# Side-chain edits in a minibinder for a Clp protease N-terminal domain-containing protein

The surface this binder covers is mostly helical, with a mix of nonpolar and charged side chains, and also takes in a short strand and some loops. It belongs to a Clp protease N-terminal domain-containing protein from Nocardiopsaceae. The binder has 87 residues, arranged as four helices and a short C-terminal strand.

Target sequence, possibly one domain of the protein: MAPEMVHEDELLPLTPRCASIIRAAERISRSNGSEFIGAEHLFIAILKDEYSIPSQVSRRENGEGGTERLIAALLEFIGTDEYRGIVDESLLRGLENDSE

Starting binder: MRRLRRARRRARRSFRILLRIMRSVGFSERTVEIYERGFEDALEVFDRVARRTGSLAETQRIYLSGAPDAAFEWNVLAMPGLRIPIS

This is the structural model for those sequences.
């Protein structure tokens, strides 16, 4: 297990909305074939949540269509080899840098 | 803390990729600026808490469990080093 990771059993009780967002992010991560929920999965879940402030900002400034395009683009990006390479390198560098 | 500095660099790098994608789908610079401000504000708060705790992991846990609902979403975007394993 990589250092710097926050395990689920280390989390204090969450508000119901935070728990719901994390559960949605877990589903996104599983669909992506990832072993971890990352900020990218949480961000997509946040955009899908009607009440989140980033979602409300996106819908107000760029419409519901704009928000859907952003969600689709993020889902496409996390399925690419570019993304997977970035994640793998970030995890490796995180492990190597813990001693510094 | 060296671990916090590294985590902040990774968070900022990840956030810039997200902003690039936002621009690519036609989001205005005004929207990007709002997101940038939210990210920077949340990172500043995270950094302040991390200095009090002296621990990246403890700070992440406090952030996820005790943050007001309205702040949670920006805090997640700015949370350095967050990876929640799927069992």
């Amino acid at each position: 297990m990589a250092p710097e990771m926050v395990h689920e059993d280390e989390l204090l009780p969450l508000t119901p909305r935070c728990a719901s967002i994390i559960r949605a992010a877990e589903r996104i991560s599983r669909s992506n074939g990832s072993e971890f929920i990352g900020a990218e999965h949480l961000f997509i879940a946040i955009l899908k949540d009607e009440y989140s402030i980033p979602s409300q900002v996106s819908r107000r400034e760029n419409g519901e269509g704009g928000t859907e395009r952003l969600i689709a683009a993020l889902l496409e990006f996390i399925g690419t080899d570019e993304y997977r390479g970035i994640v793998d390198e970030s995890l490796l560098r995180g492990l190597e840098n813990d001693s510094e | 803390m060296r671990r916090l500095r590294r985590a902040r660099r990774r968070a900022r790098r990840s956030f810039r990729i997200l902003l690039r994608i936002m621009r690519s789908v036609g989001f205005s610079e005004r929207t990007v600026e709002i997101y940038e401000r939210g990210f920077e504000d949340a990172l500043e708060v995270f950094d302040r808490v991390a200095r009090r705790t002296g621990s990246l992991a403890e700070t992440q846990r406090i952030y996820l469990s005790g943050a007001p609902d309205a702040a949670f979403e920006w805090n997640v975007l700015a949370m350095p080093g967050l990876r929640i394993p799927i069992s």

All structures and binding outcomes here are computer predictions, not measurements. Each round edits the best design so far, called the parent, and is compared with it.

1. Gly81Asp, in the loop before the binder's strand, probably leaves it binding the target more tightly. The glycine only grazes target Glu4, whereas the aspartate hydrogen-bonds to target Ser90. Binder Arg13 also gains a salt bridge to target Glu89, while some contacts near the target's N-terminus disappear. The new polar pairings plausibly outweigh those losses, and Asp81 is carried forward.

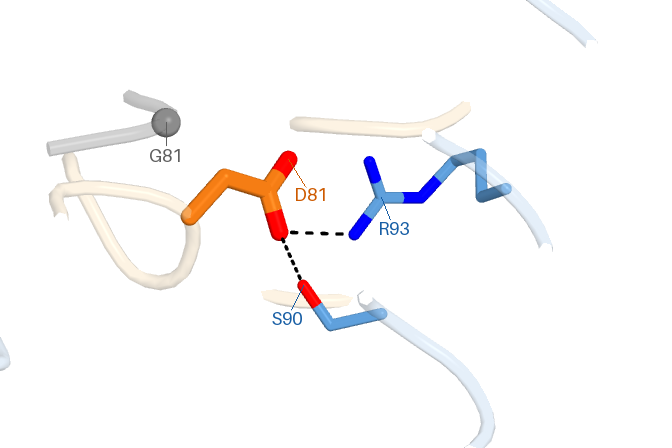
Gly81Asp, with the old residue in gray, the new side chain in orange, and target Ser90 and Arg93 in blue. Each close-up shows one of several predicted models, with close polar atoms joined by dashes; the discussion ignores those that don't recur across predictions.

2. For the Met22Asn variant, edited in helix 1, the interface is predicted to bind worse. Both side chains reach target Leu70, but a polar amide is probably a poorer partner for leucine than flexible, nonpolar methionine. Elsewhere, binder Arg3 and Glu73 lose hydrogen bonds to the target backbone, and some added packing apparently fails to compensate. The parent keeps Met22.

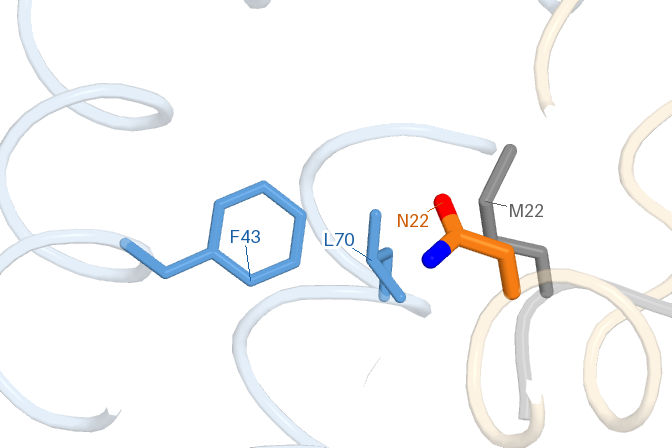
Met22Asn beside target Phe43 and Leu70.

3. With Leu77Val in helix 4, affinity will probably fall sharply. Valine still meets target Phe43, as leucine does, but binder Val76 loses target Ala39 and binder Asp81 loses its hydrogen bond to target Ser90. A shorter, beta-branched side chain may reach the ring only by displacing its neighbors, so being hydrophobic does not seem enough here. Leu77 stays.

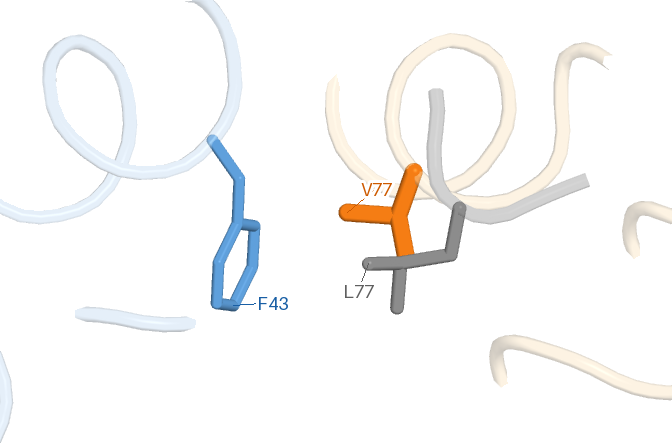
Leu77Val next to target Phe43.

4. Leu18Lys, in helix 1, probably leaves the binder holding the target far less tightly. Leucine sits against target Phe43 and Leu74, while the lysine variant cannot be placed on the target with confidence. The likely cost is burying a charge among nonpolar side chains that cannot replace the water around it. The edit is dropped.

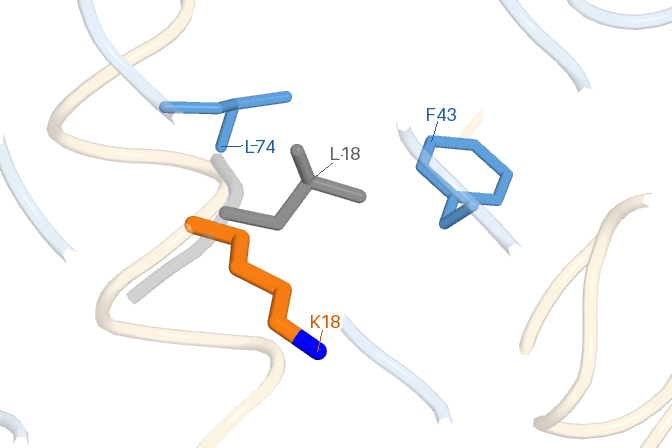
Leu18Lys overlaid on the parent's pose, with target Phe43 and Leu74.

5. For the Met79Leu variant, edited in the loop after helix 4, predicted binding is about the same. Either residue only brushes target Ala39, so this exchange of nonpolar side chains probably matters little. Binder Val25 stops packing against target Arg69 and Leu70, with no evident net cost. The parent is unchanged.

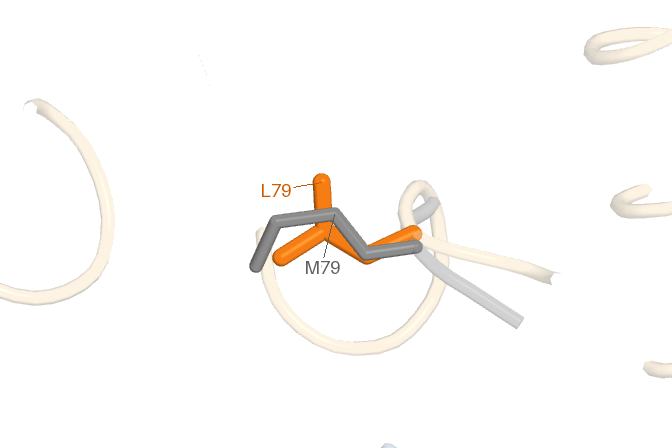
Met79Leu, with no target residue near enough to draw.

6. With Val25Ala, at the end of helix 1, affinity will probably increase. Valine leans on target Arg69 and Leu70, whereas alanine only lightly touches Arg69 and Ala73. Other binder residues gain contacts, however: Phe27 with target Arg69, Ile34 with target Glu61, and Tyr35 with target Leu70. The smaller residue may let the neighboring loop and helix 2 settle closer, and alanine also suits a helix better. Ala25 joins Asp81 in the parent.

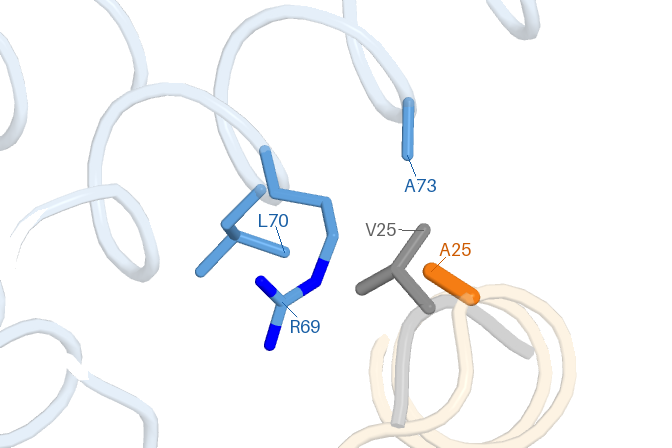
Val25Ala near target Arg69, Leu70 and Ala73.

7. Pro68Val, in the loop leading into helix 4, probably weakens binding a great deal. Proline rests against target Thr15, but valine finds no lasting partner and the binder shifts. Binder Arg20 loses its salt bridge to target Glu82, and the contacts just gained by binder Phe27 and Tyr35 disappear. Such distant effects suggest that proline's restricted backbone helps position the helices. Pro68 is retained.

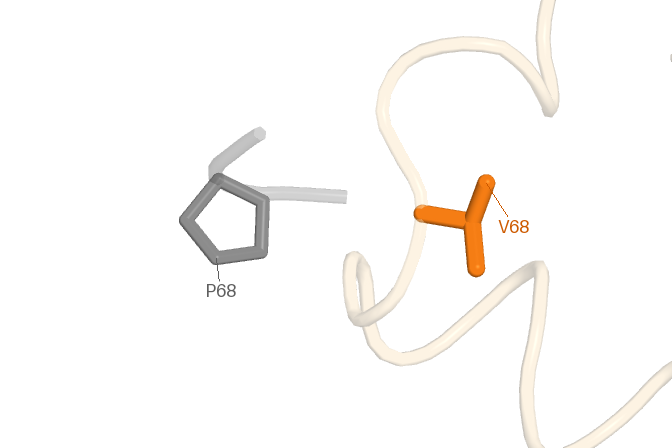
Pro68Val with the parent overlaid on the new pose and no target residue close enough to draw.

8. For the variant combining Ala57Arg in a loop, Gln60Pro in helix 3 and Phe72Leu in helix 4, the interface is predicted to bind better. Binder positions 57 and 60 make no consistent target contact before or after, and Leu72 just reaches target Cys18, where the parent's phenylalanine has no steady partner. Elsewhere, binder Tyr35 gains a hydrogen bond to target Ser58 and binder Val76 meets target Phe43, although binder Arg13 comes near the like charge of target Arg93. The benefit looks indirect and cannot be assigned to any one edit. All three are carried forward.

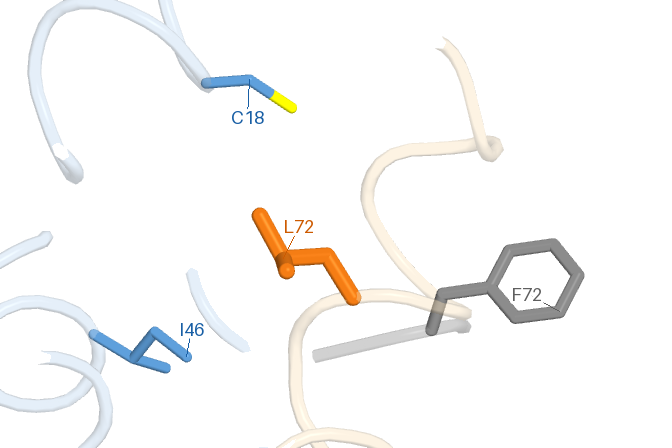
Phe72Leu with the parent overlaid on the new pose, showing target Cys18 and Ile46.

9. With Ala70Asp in helix 4, affinity will probably stay put. Alanine lies against target Ile53, which aspartate only skims, and binder Leu56 picks up a contact with target Met1. Position 70 may be exposed enough for a carboxylate to remain in water. The parent keeps alanine.

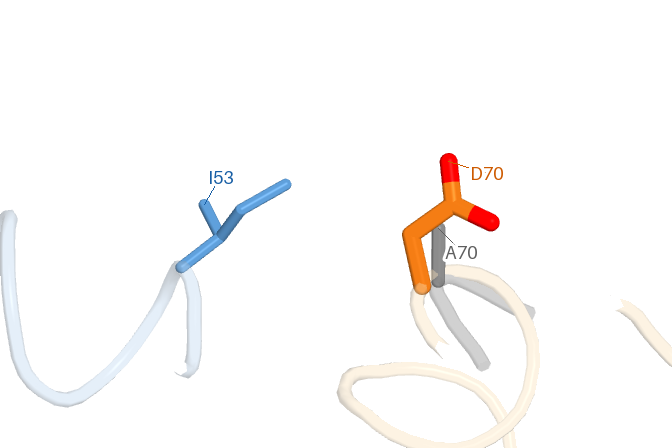
Ala70Asp beside target Ile53.

10. Ile86Trp, near the binder's C-terminus, probably loosens binding severely. Isoleucine nestles among target Glu26, Arg30, Glu35, Phe36 and Ile37, and its backbone hydrogen-bonds to that of Glu35. The tryptophan variant has no reliable bound arrangement. Its large, rigid indole presumably does not fit a niche that accommodates isoleucine, and the edit is discarded.

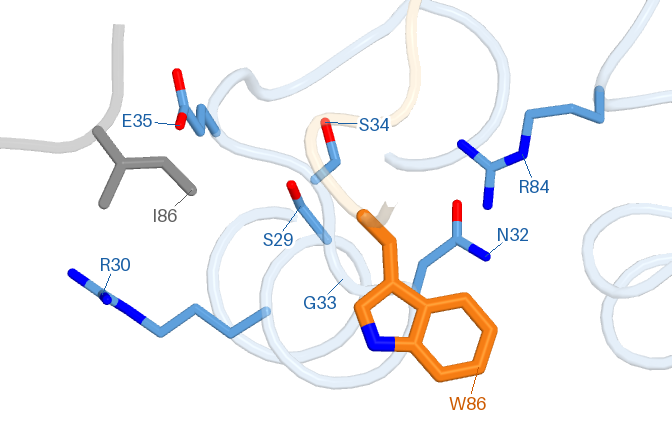
Ile86Trp overlaid on the parent's pose, with target residues including Ser29, Arg30, Ser34 and Glu35.

11. For the variant with Arg37Asp in helix 2 plus Ala70Asp and Asn75Met in helix 4, modelled binding is essentially no different. Binder positions 37 and 75 have no steady target partner in either form, and position 70 loses target Ile53. Binder Ser65 gains contacts with target Leu12 and Thr15, perhaps offsetting losses such as the salt bridge from binder Arg13 to target Glu89. As in round 9, the Ala70 contact seems dispensable. None of these edits is kept.

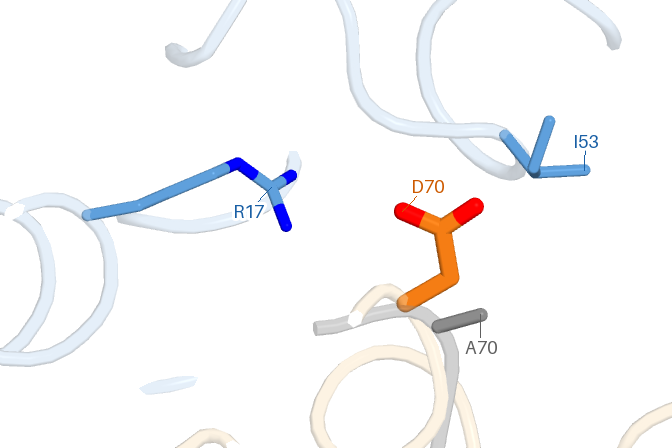
Ala70Asp with target Arg17 and Ile53.

12. With Phe27Pro, in the loop between helices 1 and 2, affinity is expected to drop steeply. The phenylalanine spans target Ser58, Asn62, Gly66, Arg69 and Leu70, where the glycine's lack of a side chain likely makes room for a ring. The proline variant yields no trustworthy placement. Proline cannot fill the same space and may also distort the turn, so Phe27 stays.

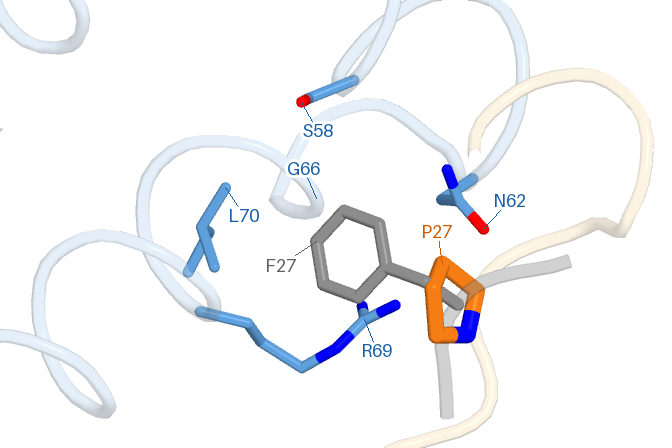
Phe27Pro overlaid on the parent's pose, with target Ser58, Asn62, Gly66, Arg69 and Leu70.

13. Ile21Val, in helix 1, probably leaves the binder binding less tightly. Both residues contact target Ala73, Leu74 and Phe77, but valine is one carbon smaller and may fill this nonpolar patch less snugly. Binder Arg13 also loses its salt bridge to target Glu89, and binder Tyr35 its hydrogen bond to target Ser58. The parent retains Ile21.

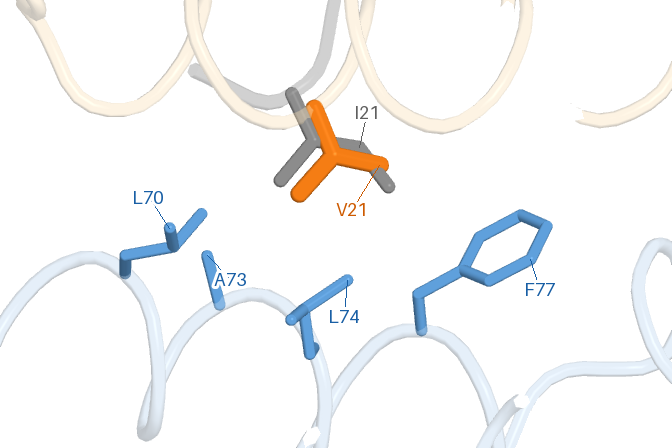
Ile21Val among target Leu70, Ala73, Leu74 and Phe77.

14. For the Tyr35Lys variant, edited in helix 2, the interface is predicted to bind far worse. Tyrosine fits against target Phe43, Pro54, Val57 and Leu70 while hydrogen-bonding to Ser58 and the backbone of Pro54. With lysine, no convincing complex emerges. The site appears to need both a broad nonpolar ring and a neutral polar tip, and a flexible charged chain is a poor substitute. Tyr35 remains.

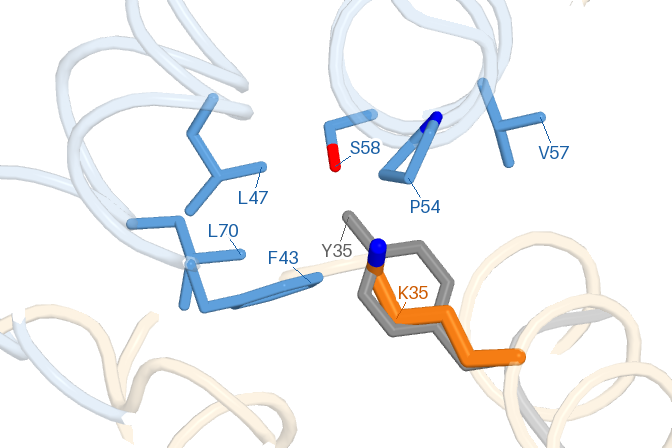
Tyr35Lys overlaid on the parent's pose, with target Phe43, Leu47, Pro54, Val57, Ser58 and Leu70.

15. With Arg83Asn in the binder's strand, affinity will probably decrease greatly. Arginine lies against target Phe36, and the asparagine variant's position on the target is uncertain. A long side chain with a flat, cationic end can cover an aromatic ring better, and asparagine is generally less suited to strands. Still, that contact alone does not clearly explain so large a loss. Arg83 is kept.

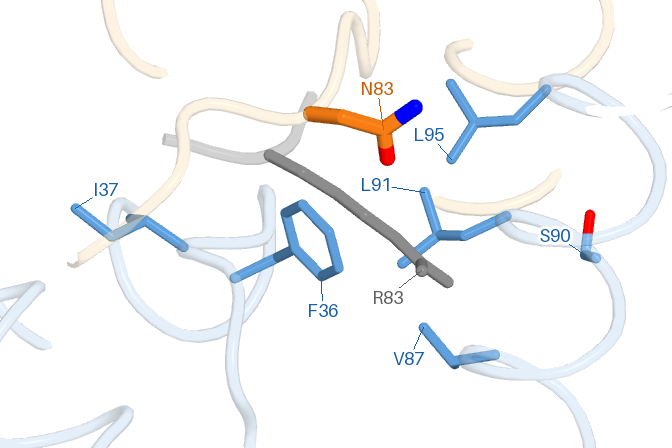
Arg83Asn with target residues including Phe36, Ile37, Val87 and Ser90.

16. Ile84Val, also in the strand, probably leaves binding much weaker. The backbone hydrogen bond with target Ile37 survives, but the packing against that residue is lost. Nearby, binder Leu82 loses target Leu42 and binder Ser87 loses its backbone hydrogen bond to target Arg30, though a few contacts form elsewhere. Valine suits strands well, so the likelier problem is its shorter reach. The edit is not adopted.

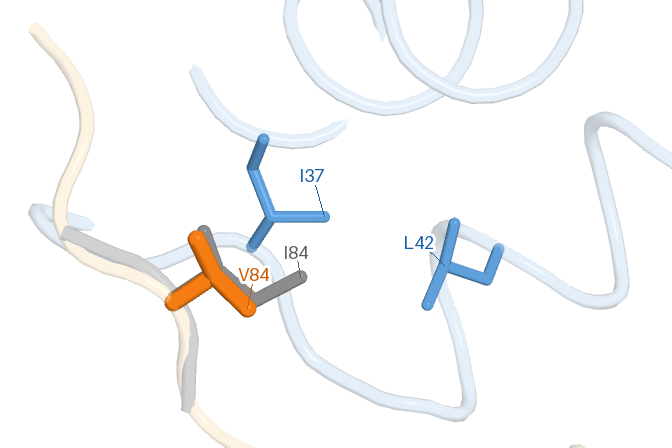
Ile84Val beside target Ile37 and Leu42.

The best design overall is the parent from round 8, carrying Val25Ala, Ala57Arg, Gln60Pro, Phe72Leu and Gly81Asp. It is predicted to bind far better than the starting binder, and its interface is modelled with confidence.

Final binder: MRRLRRARRRARRSFRILLRIMRSAGFSERTVEIYERGFEDALEVFDRVARRTGSLRETPRIYLSGAPDAALEWNVLAMPDLRIPIS

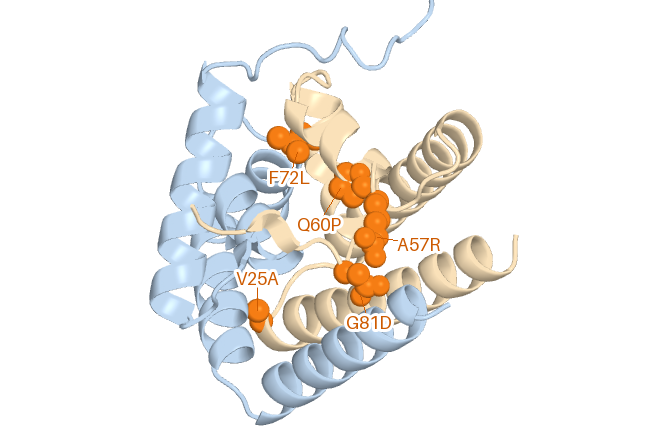
The final complex, with the target in pale blue, the binder in pale orange, and side chains that differ from the start as orange spheres.

For this target, the predictions favor well-fitted nonpolar side chains over the helical surface around its Phe43, Leu70, Leu74 and Phe77. The binder supplies these through Leu18, Ile21, Met22 and Leu77, together with an aromatic ring at Phe27 and a hydrogen-bonding aromatic at Tyr35. At the target's strand, they favor backbone pairing supported by side-chain packing, with a long arginine at binder position 83 and isoleucines at 84 and 86.

Around those anchors, the predictions prefer a small alanine at binder position 25, proline at 68, and an aspartate at 81 that can reach target Ser90. Binder Arg57, Pro60 and Leu72 are supported only as a set, while the changes tried at 37, 70, 75 and 79 make little net difference. They argue against lysine at 18 or 35, asparagine at 22 or 83, proline at 27, a bulky ring at 86, and the seemingly conservative trimming to valine at 21, 77 or 84.